# Mutating a minibinder against tubulin-specific chaperone A

The target is tubulin-specific chaperone A from Trichomonas vaginalis.

Target sequence: MDAKVARQLKINLGAVKRLIKEKASYEQEAKEAADNVQNTTQEPGTYEYKKLVELREEAEAMIKDCERRLKDFVGKLQASLNEANGFPDDPNVIEAKQVLESIK

Starting binder: MSELEKHKKDLKEFLKELSKIMEKLEKAKSDEDLEEVIFDFEDLLGRHYYPMRQFKKYIKIEAIKEGSQ

Here is the predicted structure of the unmutated complex.
């Protein structure tokens, strides 16, 4: 396999796997932040209350950002996989196919 | 390791990798070399995006603690 193609495949695969994990992390952060807003003893309008709301809102925004970036990198990974189509036994080719199938 | 020390470690790694990209840029002689530098820089930014967001959040939380004393 051409070295440039192999490197791009590996990097794009890593990016997709990382974004899946980061999206899950933001989802957990958003859940915890929402619970903190609901369970706080702080009054609305205090710095602490506003802080809790900001943390929830940012985590929610980051979930959407991960979804957009994941869509972009899925396209890049598919293109890299197409360039590597002559090498079905390559470990990164196999894993890229598995990861792309798992997202469907 | 303290949360601050984890952030310092992440920042030091980012600076180290950024320095490597700068060296590649200084040695670049062709359009293909420049495309590789762009690709590496985008990869670096992608890998450090989440850690940098966590650092920004840490600073926000610390600034509020200081202001509430």
């Amino acid at each position: 396999m051409d070295a440039k193609v192999a490197r791009q495949l590996k990097i794009n695969l890593g990016a997709v796997k990382r974004l899946i994990k980061e999206k899950a992390s933001y989802e957990q952060e958003a859940k915890e932040a929402a619970d903190n807003v609901q369970n706080t003893t702080q009054e609305p309008g205090t710095y602490e209350y506003k802080k809790l709301v900001e943390l929830r809102e940012e985590a929610e925004a980051m979930i959407k950002d991960c979804e957009r970036r994941l869509k972009d990198f899925v396209g890049k990974l598919q293109a890299s996989l197409n360039e590597a189509n002559g090498f079905p036994d390559d470990p990164n080719v196999i894993e890229a196919k598995q990861v792309l199938e798992s997202i469907k | 390791m303290s949360e601050l020390e984890k952030h310092k470690k992440d920042l030091k790694e980012f600076l180290k990798e950024l320095s490597k990209i700068m060296e590649k840029l200084e040695k670049a002689k062709s359009d293909e070399d420049l495309e590789e530098v762009i690709f590496d820089f985008e990869d670096l930014l992608g890998r450090h995006y989440y850690p940098m967001r966590q650092f920004k959040k840490y600073i926000k939380i610390e600034a509020i603690k200081e202001g509430s004393q």

All structures and binding effects described here are predicted by computation rather than measured in a laboratory.

## Mutant 1

Q: How does Phe39→Lys/Lys60→Glu compare with the starting binder?

A: It ranks lower, so the start remains the working design. The binder's Phe39 rests against target Gln8 and Ile11, whereas lysine only grazes target Arg7 and Gln8. At binder position 60, a salt bridge to target Glu58 becomes a meeting of two negative charges. Either lost packing or repulsion could be responsible.

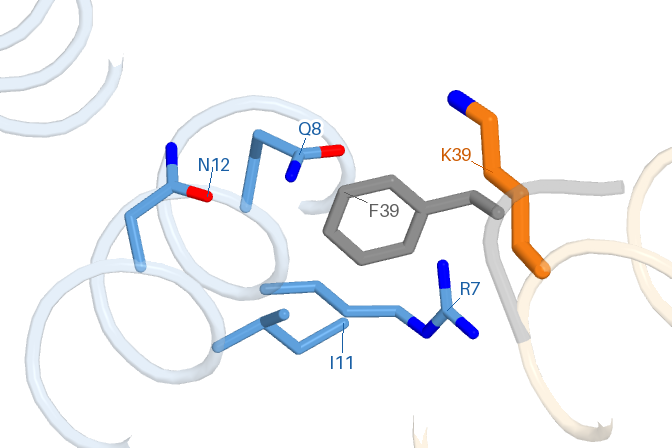
Phe39→Lys beside target Arg7, Gln8 and Ile11, with the old side chain gray, the new one orange and target residues blue. The close-ups each come from a single predicted structure, whose polar contacts are dashed; the text follows the consensus of the predictions, so the two can differ.

## Mutant 2

Q: What does Phe39→Met do?

A: Predicted binding is improved, and this becomes the working design. Methionine keeps the contact with target Ile11 and trades Gln8 for Lys4 and Arg7. Its flexible, nonpolar chain may fit well along the hydrocarbon stems of those two basic residues.

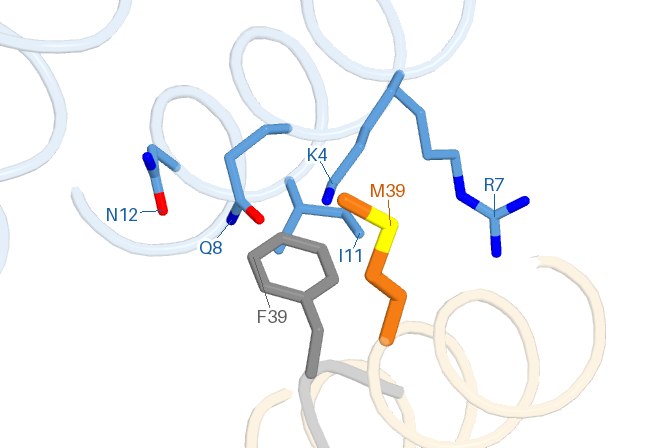
Phe39→Met with target Lys4, Arg7, Gln8 and Ile11.

## Mutant 3

Q: How does Lys56→Glu/Ile64→Val fare?

A: The modelled interaction gets weaker, and the mutant is dropped. The binder's Lys56 lies just within reach of target Glu58, while glutamate finds no stable partner. Valine at 64 leans on target Tyr47 instead of Lys51. Target Arg18 gains a salt bridge to binder Asp43, but also has the like charge of binder Arg47 close by. Neither mutation can be blamed separately.

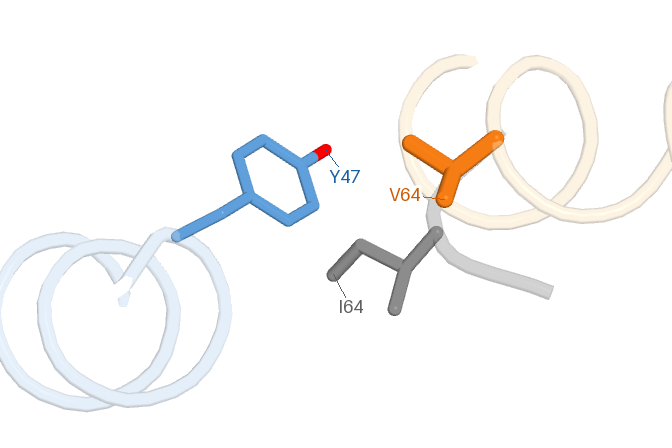
Ile64→Val near target Tyr47, with the old binder superimposed on the new pose.

## Mutant 4

Q: What follows from Gly67→Val/Ser68→Ile?

A: Predicted binding is essentially unchanged, so the working design stays. Both positions lie in the binder's terminal loop. Valine reaches target Tyr47, and isoleucine replaces a backbone hydrogen bond to target Glu48 with packing. The gains and losses may cancel, or the loop may contribute little.

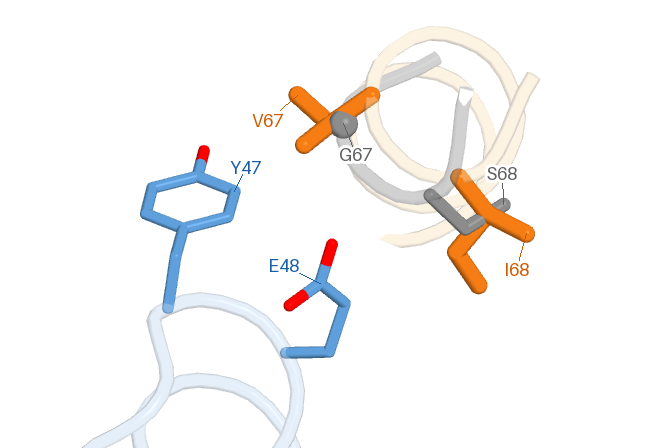
Gly67→Val/Ser68→Ile with target Tyr47 and Glu48.

## Mutant 5

Q: Where does Glu36→Gln/Ala63→His/Gly67→Lys rank?

A: It ranks about level and is not kept. Histidine at 63, in the binder's second helix, hydrogen-bonds to target Tyr47, and both it and the new lysine lie against that residue. Position 36 loses a faint contact with target Arg7. Surrounding Tyr47 brings no evident net benefit.

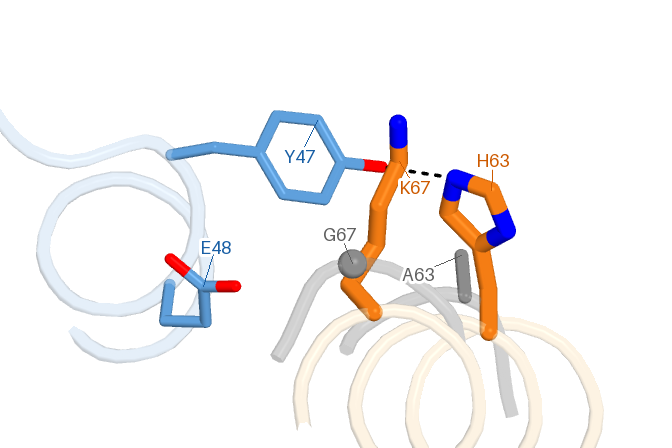
Ala63→His/Gly67→Lys with target Tyr47 and Glu48.

## Mutant 6

Q: What is the effect of Ser68→Pro?

A: The predicted effect is neutral, and serine stays. Proline, which has no backbone NH, gives up the hydrogen bond to target Glu48 and settles against target Tyr47. The two arrangements seem interchangeable.

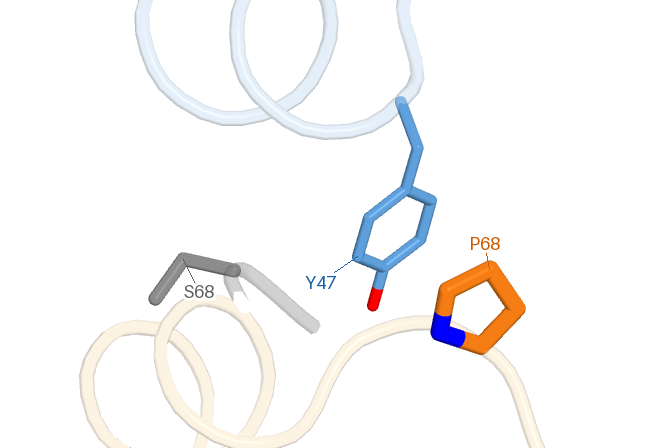
Ser68→Pro near target Tyr47, with the old binder superimposed on the new pose.

## Mutant 7

Q: What happens with Glu36→Arg?

A: The modelled interaction holds about steady, and the mutation is set aside. Glutamate only brushes target Arg7, and arginine makes no lasting target contact. The charge reversal is probably tolerated because this position sits at the interface's edge.

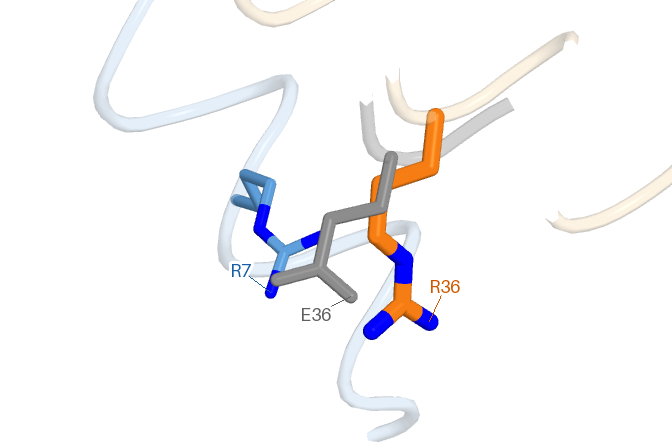
Glu36→Arg with target Arg7.

## Mutant 8

Q: How does Met39→Tyr/Gly67→Asn/Ser68→Asn compare?

A: It is inferior by the score and is discarded. Tyrosine keeps target Ile11, exchanges Lys4 and Arg7 for Gln8, and hydrogen-bonds to Asn12. In the loop, binder Asn67 meets target Tyr47 and Glu48, while Asn68 loses the backbone hydrogen bond. Since other loop mutants are neutral, suspicion falls on the tyrosine, whose hydroxyl may be costly to take out of water, but nothing isolates it.

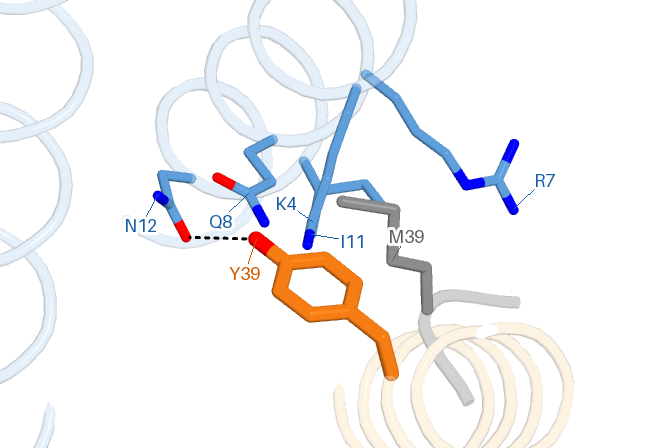
Met39→Tyr with target Lys4, Arg7, Gln8, Ile11 and Asn12.

## Mutant 9

Q: What does Lys60→Thr do?

A: The modelled interaction gets stronger, and threonine is carried forward. In the working design, the binder's Lys60 lies against target Leu55 rather than bridging to Glu58. Threonine touches both Leu55 and Lys51. Nearby, binder Lys57 also reaches target Leu55, and binder Ile64 gains target Glu48 and Leu52. The shorter side chain plausibly lets this stretch of helix sit more snugly.

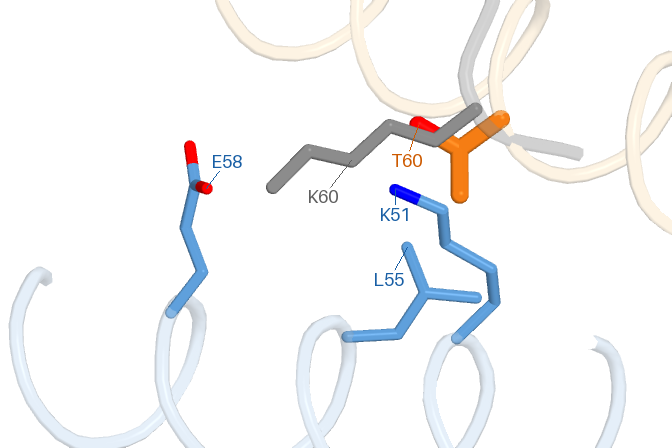
Lys60→Thr with target Lys51, Leu55 and Glu58.

## Mutant 10

Q: What comes of Arg47→His/Gln54→Arg/Ser68→Glu?

A: Predicted binding is sharply reduced, and the mutant is rejected. Histidine stays against target Arg18 and adds a hydrogen bond to it. Position 54 swaps a hydrogen bond to target Glu29 for a salt bridge to Glu22, and position 68 loses its hold on target Glu48.

The effects spread: binder Tyr50 leaves target Ser25 and picks up Leu19, Asp65 and Cys66, while binder Lys56 loses its salt bridge to target Glu58. This suggests a disturbed central fit, with no single mutation proven responsible.

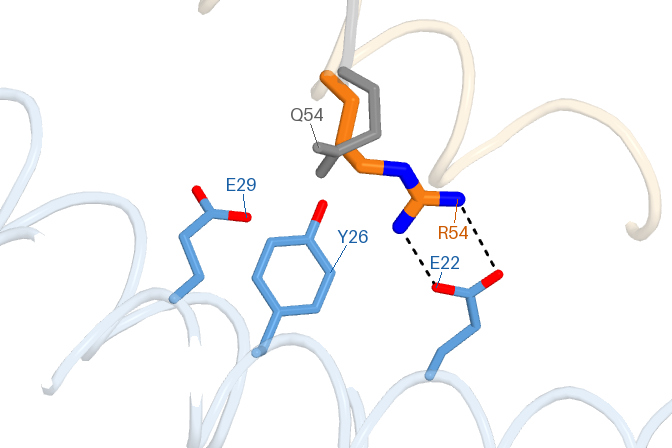
Gln54→Arg with target Glu22, Tyr26 and Glu29.

## Mutant 11

Q: How does Tyr49→Thr/Arg53→His/Ser68→Pro fare?

A: It is superior by the score and becomes the working design. Threonine keeps target Arg69 but releases Met62. Histidine gives up arginine's salt bridge to target Glu58, instead nestling among Tyr26, Glu58 and Met62 and hydrogen-bonding to Glu29. A compact ring with polar nitrogens seems suited to this mixed surface. Proline again meets target Tyr47. Because it is neutral alone in mutant 6, the gain more likely involves position 49, 53 or both.

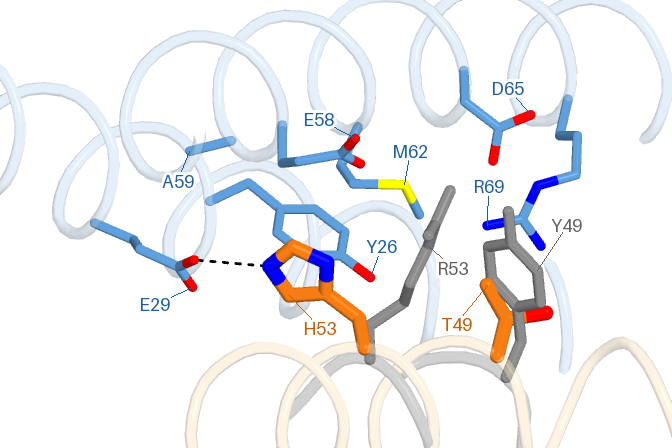
Tyr49→Thr/Arg53→His with target Tyr26, Glu29, Glu58, Met62 and Arg69.

## Mutant 12

Q: What does Met39→Phe do in this background?

A: Predicted binding is about the same, so methionine stays. Phenylalanine retains target Arg7 and Ile11 and adds Gln8, while binder Glu36 loses a salt bridge it has by now formed with Arg7. Methionine's earlier advantage appears to depend on the rest of the binder.

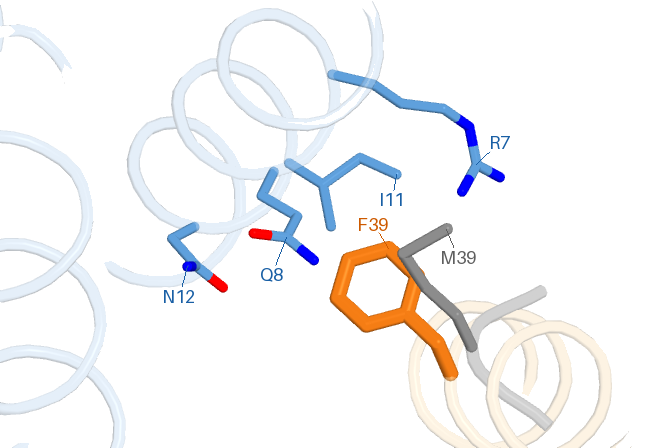
Met39→Phe with target Arg7, Gln8 and Ile11.

## Mutant 13

Q: Where does Glu36→Asp rank?

A: It roughly ties with the working design and is not adopted. Aspartate, one carbon shorter, loses the salt bridge to target Arg7. As with mutant 7, the inference is that this peripheral position matters little.

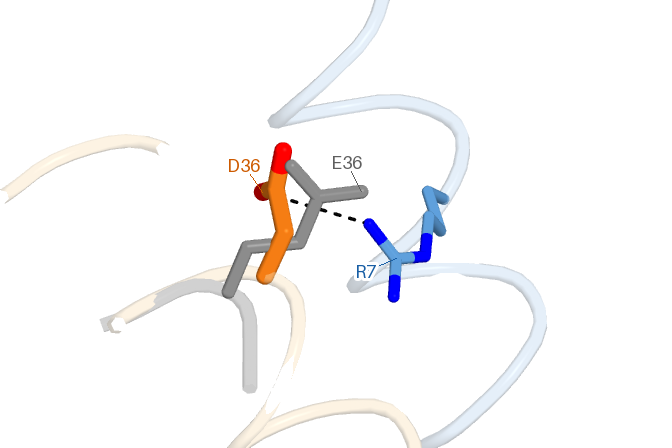
Glu36→Asp with target Arg7.

## Mutant 14

Q: What is the effect of Thr49→Glu?

A: The predicted effect is negligible, and threonine remains. Glutamate forms a salt bridge to target Arg69, hydrogen-bonds to Tyr26 and touches Met62. However, it also approaches the negative charge of target Glu22, and binder His53 loses contact with Met62. These changes may offset each other.

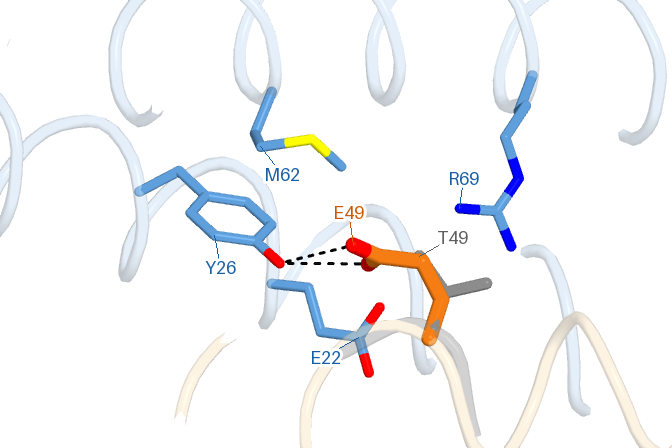
Thr49→Glu with target Glu22, Tyr26, Met62 and Arg69.

## Mutant 15

Q: How does Met39→Phe/Phe41→Leu compare?

A: It ranks higher, and both mutations are kept. Phenylalanine at 39 holds on to target Ile11 and exchanges Arg7 for Gln8. Target Glu29 gains packing from binder His53 and a salt bridge from binder Lys57. Met39→Phe alone is neutral in the same background, which points to Phe41→Leu, by itself or in combination. Neither residue at 41 has a stable target contact, so direct contacts do not explain its role; it may adjust the binder's internal packing.

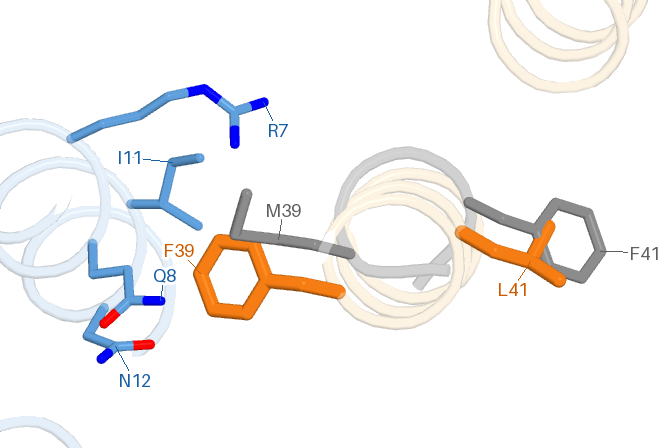
Met39→Phe/Phe41→Leu with target Arg7, Gln8 and Ile11.

## Mutant 16

Q: What happens with Arg47→Ile?

A: The predicted effect is strongly negative, and arginine is retained. The binder's Arg47 lies against target Arg18, as arginines can despite their shared charge. With isoleucine, the complex cannot be modelled reliably, so there are no new contacts to interpret. A short, branched, nonpolar residue may be a poor substitute for a long polar one here.

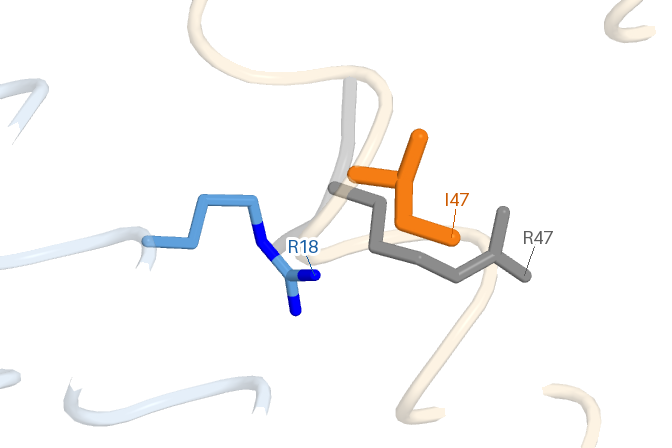
Arg47→Ile with target Arg18.

## The resulting design

Mutant 15 is the best overall, ranking far higher than the start, with a confidently predicted interface. Its net changes are Phe41→Leu/Tyr49→Thr/Arg53→His/Lys60→Thr/Ser68→Pro.

Final sequence: MSELEKHKKDLKEFLKELSKIMEKLEKAKSDEDLEEVIFDLEDLLGRHTYPMHQFKKYITIEAIKEGPQ

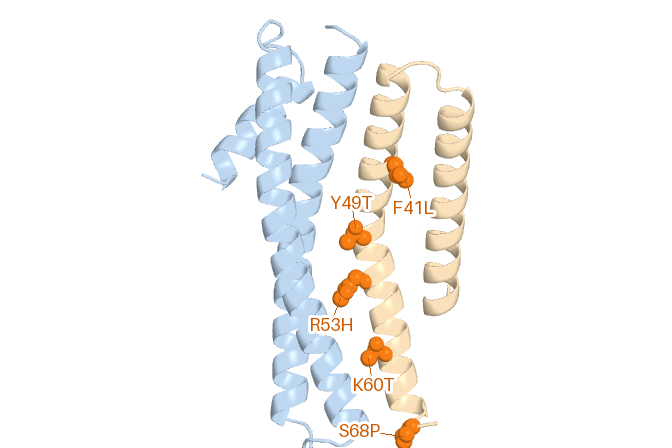
The whole final complex, with the target pale blue, the binder pale orange and side chains that differ from the start as orange spheres.

## What this target wants

The predictions favor a binder helix laid along the target's helices. At one end, they favor nonpolar methionine or phenylalanine at binder position 39 against target Ile11, with binder Asp40 pairing with target Arg7 and binder Arg47 against target Arg18. Leucine is preferred at 41, apparently indirectly.

In the center, the best model sets the binder's aromatic Tyr50 against target Glu22, Ser25 and Tyr26, with compact His53 reaching target Tyr26 and Met62. Binder His53, Gln54 and Lys57 supply polar partners for target Glu29, and binder Lys56 pairs with target Glu58. Farther along, small Thr60 and nonpolar Ile64 cover the area around target Lys51 and Leu55. Of these residues, only Thr60 is tested alone.

Binder position 49 accepts threonine or glutamate, while position 36 and the terminal loop offer little predicted gain. The clearest thing to avoid is replacing Arg47, since both mutants that do so rank far lower. Lysine or tyrosine at 39, acids near target Glu58, valine at 64 and arginine at 54 also warrant caution, though each appears only alongside other mutations.